The target is a DUF4189 domain-containing protein from Nostocales.

Target sequence: MLANTLQKTLLATATVLATLPGLTQVAQAQSRDVFGAIAYSQSTGVYTSVTASSRQEAERRALAHCQRKSRAGDCSVPVWFKNAWGALAVGSNGAYGSGWGYDTNNPRRGRTIAGQYAVQTCRQYGGVNCRVVHTREARY

Starting nanobody, numbered sequentially rather than by an antibody scheme: QVQLVESGGGLVQPGGRLRLSCAASGFTSSIMAMQWYRQSPGTERELVAAIFLLGNIPDYGDSVKGRFTISRDNAKTTVYLEMNSLKPEDTATYYCSARTARDEYWGRGTQVTVSS

Every structure and every change in binding described here is computed, not measured.

Carrying L53V and I57V, the binder forms a predicted interaction weaker than that of the starting design, which remains the template, the best design so far. Both edits shorten CDR2 side chains. Position 53 keeps its backbone hydrogen bond to target Y117, but where I57 rested against target I113, valine only grazes target R109. The binder also shifts, and its S30 loses a hydrogen bond to target Q124. Lost hydrophobic contact is a plausible cause, though either edit could be responsible.

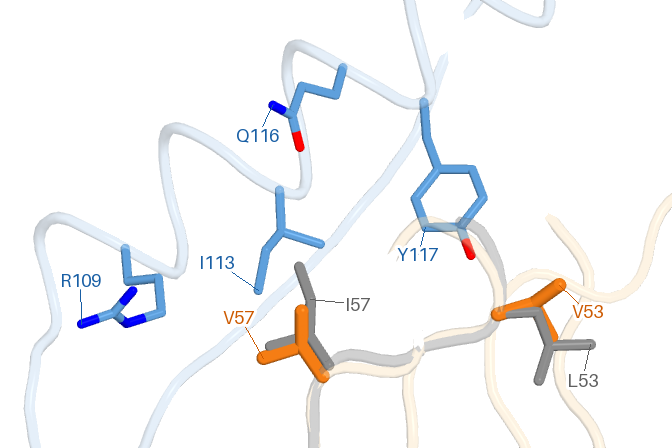
L53V and I57V near target R109, I113, Q116 and Y117, with old side chains gray, new ones orange and target residues blue. The close-ups each come from a single predicted structure, whose polar contacts are dashed; the discussion ignores those that don't recur across predictions.

With S30G and G55L, the binder is predicted to hold the target more firmly. Glycine at CDR1 position 30 gives up the hydrogen bond to target Q124. In CDR2, G55 had no lasting contact, whereas leucine lies against target I113 and Q116. The added nonpolar contact may outweigh the lost bond, but the edits come together and the binder also moves. Both enter the template.

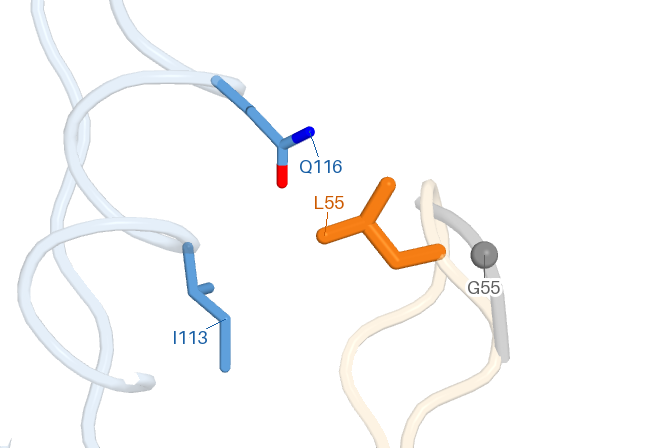
G55L beside target I113 and Q116.

The binder bearing R102M and E104V is expected to stick to the target far worse than the template. In CDR3, R102 lay against target P78 and made hydrogen bonds to target R55, V77 and W80, while E104 leaned on that same tryptophan. With both charged residues made hydrophobic, the binder cannot be placed reliably, so there are no new contacts to explain the loss.

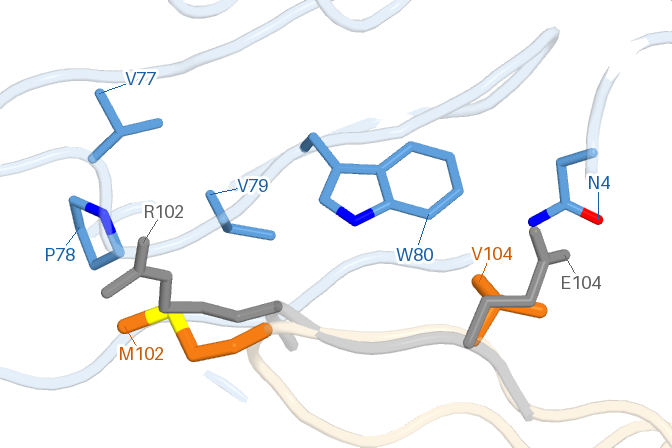
R102M and E104V laid onto the template's pose, near target V77, P78, V79 and W80.

Q35G seems to leave predicted affinity about intact, and the template is unchanged. Removing this CDR1 side chain costs a hydrogen bond to target Y102, and binder L47 loses touch with that ring too. Meanwhile binder D59 gains a hydrogen bond to target Y102 and moves away from the like charge of target D103. These changes may cancel out.

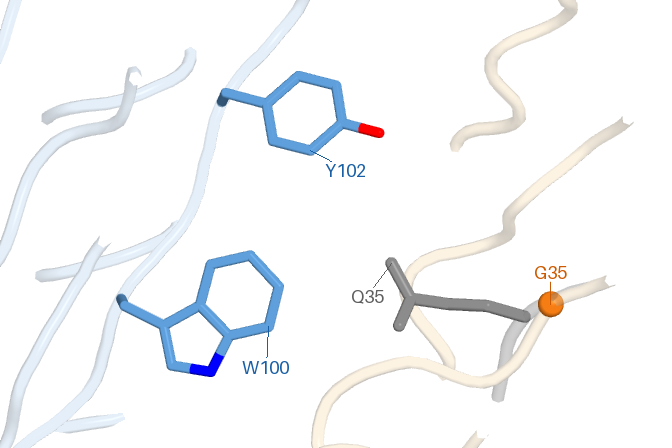
Q35G beside target W100 and Y102.

The R102I variant is judged about equivalent to the template in computed binding and is not kept. Isoleucine loses the hydrogen bond to the backbone of target V77, yet it still covers target P78 and bonds through its own backbone to target R55 and W80. Main-chain bonds need no particular side chain, which probably explains why the arginine is dispensable.

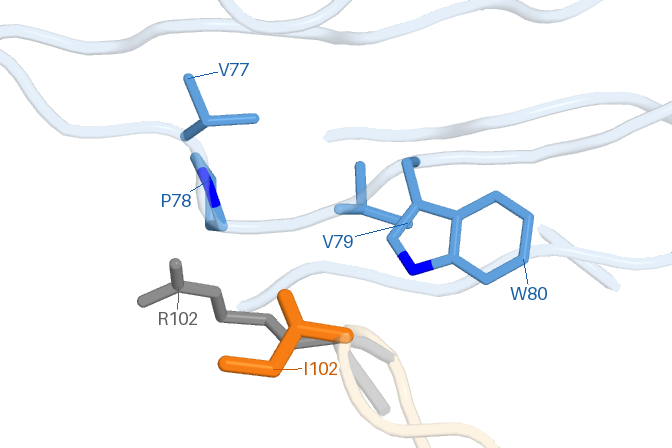
R102I alongside target V77, P78, V79 and W80.

Carrying R99K, the binder forms a stronger modelled interaction than the template does, and the edit is carried forward. Like arginine, this CDR3 lysine lies against target W80 and W100 and donates a hydrogen bond to the W80 backbone. The one new contact is elsewhere, between binder M32 and target W100. The slimmer lysine may let the binder settle more closely around the tryptophans.

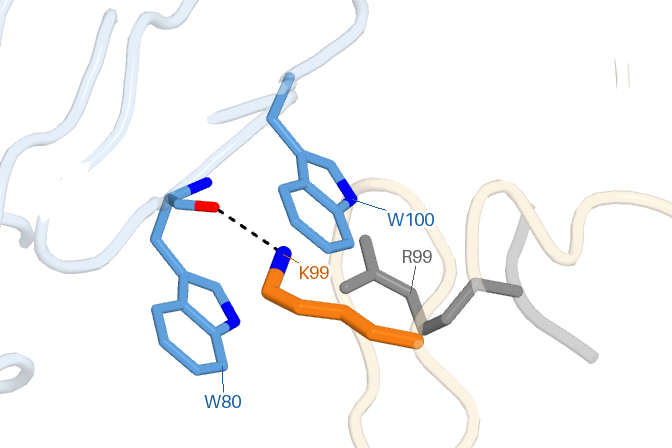
R99K with target W80 and W100.

With M32Y and E104D, the binder is predicted to hold the target far less firmly. M32 in CDR1 nestled against target G99, W100 and Y117, and E104 in CDR3 touched target W80. The variant has no dependable binding geometry. A rigid tyrosine may be too large for the methionine's space, or aspartate too short to reach the tryptophan, but the pair cannot separate these explanations.

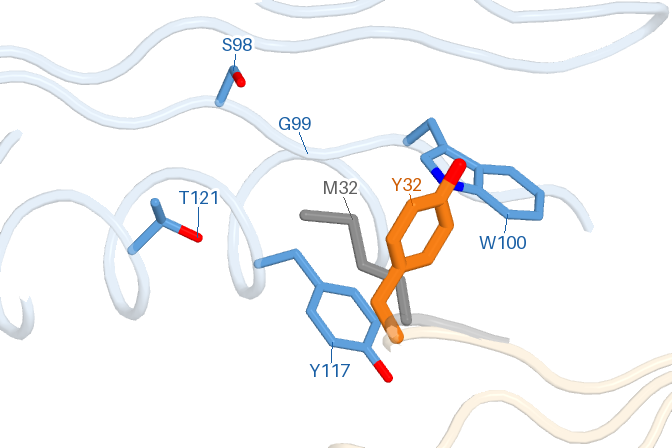
M32Y laid onto the template's pose, among target S98, G99, W100, Y117 and T121.

The binder bearing F52M and R102L is expected to stick far worse than the template, and its position on the target becomes uncertain. F52 in CDR2 bridged target W100, G101, Y102, I113 and Y117, a largely hydrophobic patch suited to an aromatic ring. Since binder position 102 has already tolerated isoleucine, suspicion falls on F52M, although this variant does not isolate it.

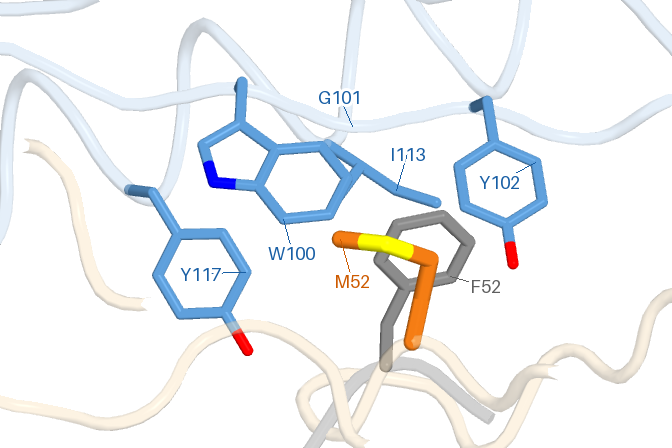
F52M among target W100, G101, Y102, I113 and Y117.

D59Y and A101Q together seem to diminish predicted affinity greatly. In CDR2, tyrosine removes the like-charge pairing with target D103 but gives up a hydrogen bond to the backbone of target T104. The binder's framework residues Y60 and K65 also lose their bonds to target T104 and N105. In CDR3, Q101 keeps alanine's contacts and adds a bond to the backbone of target S98. The broken polar network may outweigh these gains, though glutamine's bulk could also contribute.

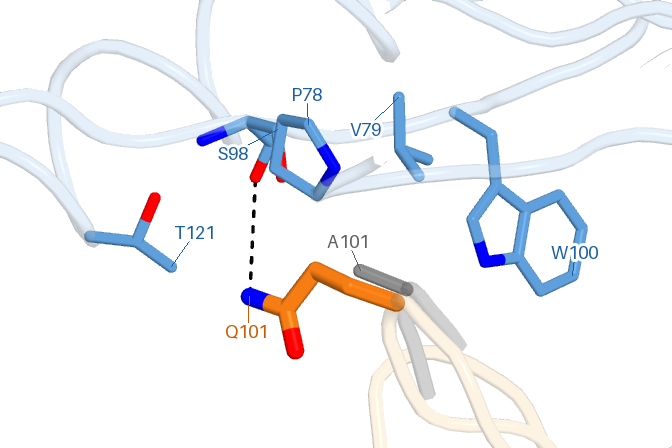
A101Q near target P78, V79, S98, W100 and T121.

The variant with L53M and L54V is judged far worse than the template in computed binding. Both CDR2 positions keep their backbone hydrogen bonds to target Y117, and binder L55 gains contact with that ring. V54 still touches target Y117 and Q120 but falls short of Q116, which leucine reached. Reduced reach may matter, as may a change in loop shape caused by either edit.

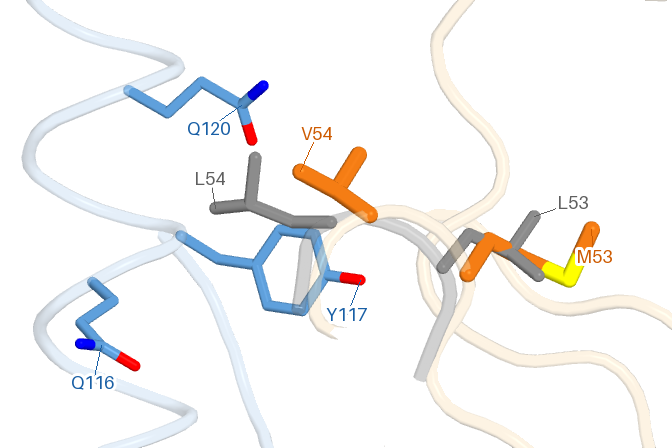
L53M and L54V beside target Q116, Y117 and Q120.

Carrying F52I, the binder forms a far weaker predicted interaction than the template, with no trustworthy placement on the target. This time position 52 changes alone. Isoleucine is hydrophobic too, so that property is apparently insufficient. The broad, flat phenylalanine ring probably fits among target W100, Y102 and Y117 in a way that a smaller, branched chain cannot.

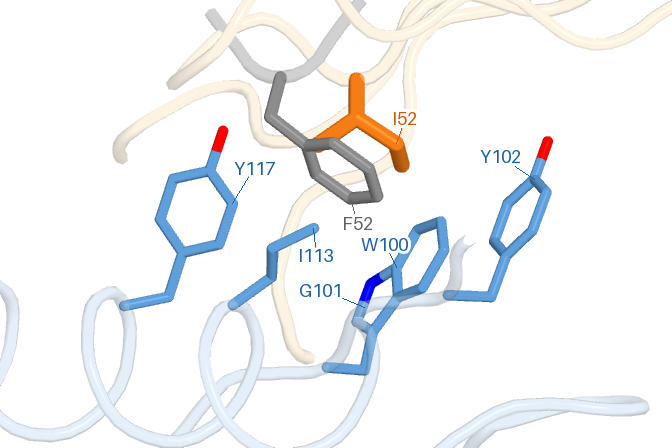
F52I among target W100, G101, Y102, I113 and Y117.

With Q35R, the binder is modelled as holding the target much less firmly. Glutamine made a hydrogen bond to target Y102, while the arginine variant yields no reliable complex. Glycine lost that bond without evident harm, so the likelier problem is fitting a long, charged side chain next to the target's aromatic rings.

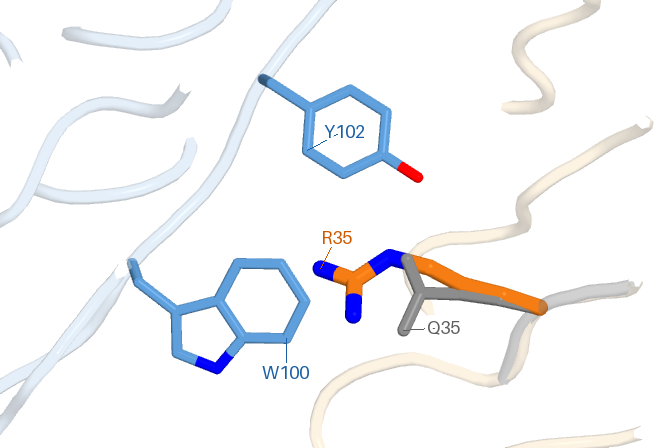
Q35R laid onto the template's pose, beside target W100 and Y102.

The binder bearing M32Q is expected to stick better than the template, and it takes over that role. Glutamine no longer rests on target G99, but it preserves the contacts with target W100 and Y117. It adds hydrogen bonds to the backbone of target S98 and W100, and to the W100 side chain. Its amide, on a chain of similar length, appears to satisfy polar groups that methionine could only cover.

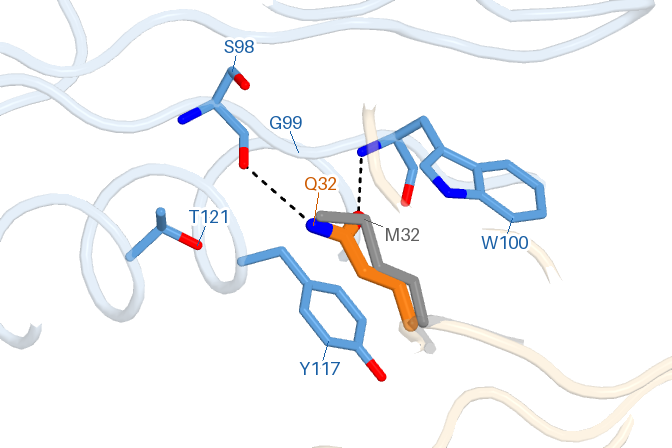
M32Q among target S98, G99, W100, Y117 and T121.

L53A seems to reduce predicted affinity sharply. The backbone hydrogen bond to target Y117 survives, and binder L55 even picks up a contact with target I113, so the contacts do not explain the result. One possibility is that the leucine supports the shape of CDR2 from within the binder.

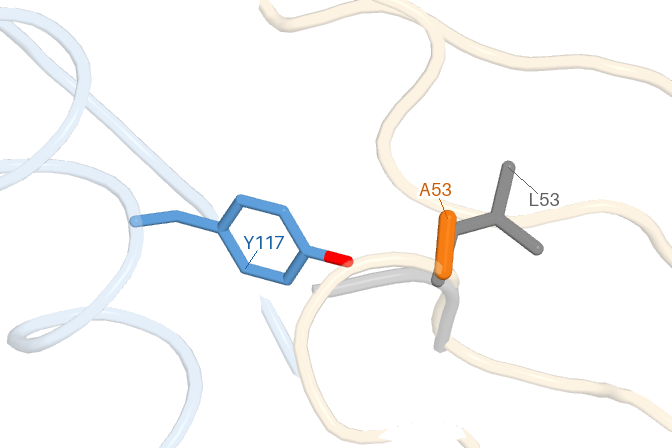
L53A beside target Y117.

The A101I variant is judged far worse than the template in computed binding. Isoleucine stays against target V79 and reaches target T121, but the main-chain hydrogen bond with target W80 disappears. Binder Q32 also loses its bond to target S98, and binder L54 its contact with target Q116. The branched side chain probably pushes CDR3 away from the target strand, costing more than the extra contact returns.

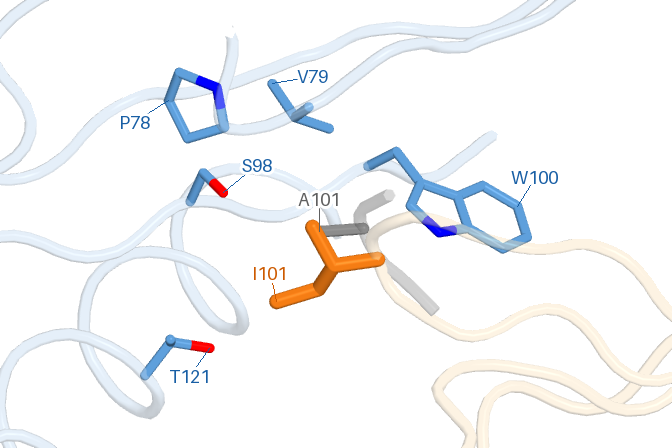
A101I near target P78, V79, S98, W100 and T121.

Carrying D103R, the binder forms a predicted interaction that roughly matches that of the template, and the edit is not kept. Aspartate and arginine at this CDR3 position both merely brush target W80. Even a charge reversal has little effect, presumably because the side chain is so weakly engaged.

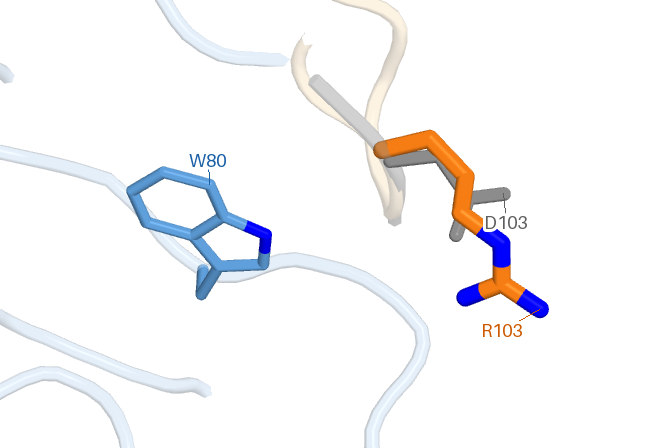
Binder edit D103R beside target W80.

With Q32N and I57L, the binder is expected to hold the target about as firmly, so the template stands. The shorter N32 retains hydrogen bonds to target Y117 and the W100 backbone but loses those to target S98 and the W100 side chain. L57 touches target R109 and I113 as isoleucine did. Elsewhere, binder L55 gains contact with target I113, and binder Y60 loses its bond to target T104. Both edits may be mild, or their effects may offset each other.

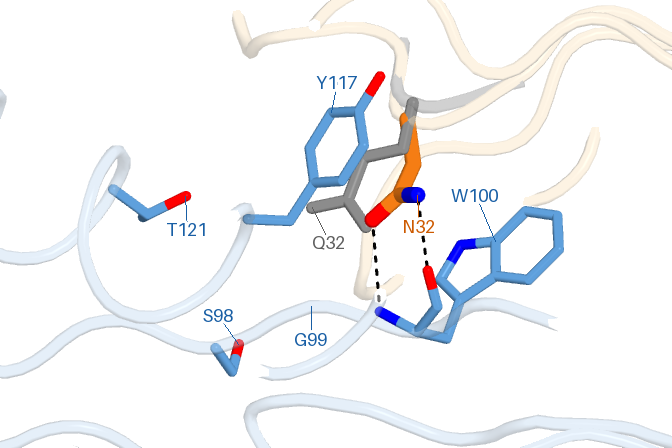
Q32N among target S98, G99, W100, Y117 and T121.

The binder bearing Q35L is predicted to stick worse than the template. Leucine trades the hydrogen bond to target Y102 for nonpolar contact with target W100. Binder Q32 loses its bond to that tryptophan's side chain, and binder Y60 its bond to target T104. Given that glycine was tolerated here, the cost more likely comes from disturbing these other interactions than from removing glutamine.

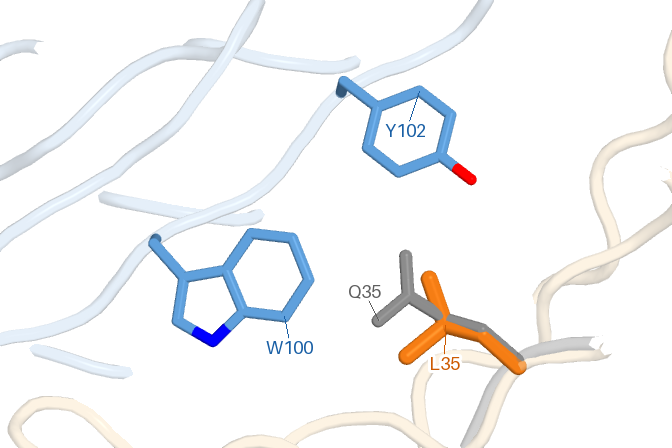
Q35L beside target W100 and Y102.

The best design overall carries S30G, M32Q, G55L and R99K. Its interface is modelled with confidence, and its predicted binding is far better than that of the starting nanobody.

Final sequence: QVQLVESGGGLVQPGGRLRLSCAASGFTSGIQAMQWYRQSPGTERELVAAIFLLLNIPDYGDSVKGRFTISRDNAKTTVYLEMNSLKPEDTATYYCSAKTARDEYWGRGTQVTVSS

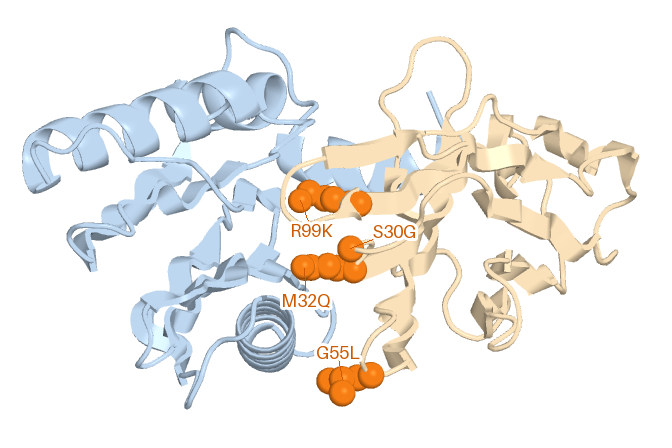
The whole final complex, with the target pale blue, the binder pale orange and the side chains that differ from the start as orange spheres.

The predictions favor a binder that covers the target's aromatic patch of W100, Y102 and Y117 while pairing with the polar groups around it. That means phenylalanine at binder position 52 and an amide at 32, where glutamine improves on methionine. Along the target helix bearing I113, Q116 and Y117, they favor sizeable aliphatic residues at binder positions 54, 55 and 57, though this evidence comes from paired edits. Leucine is preferred at 53 even though its contact with the target runs through the backbone.

Near target W80, the predictions favor lysine at binder position 99 and a small residue at 101 that lets the backbones pair. Binder positions 102 and 103 allow some freedom, accepting isoleucine and arginine respectively. Binder D59 and E104 are safest retained, although neither is tested alone. The changes to avoid are removing the ring at 52, trimming 53, adding bulk at 101, and placing arginine or leucine at 35, where glutamine or glycine serves better.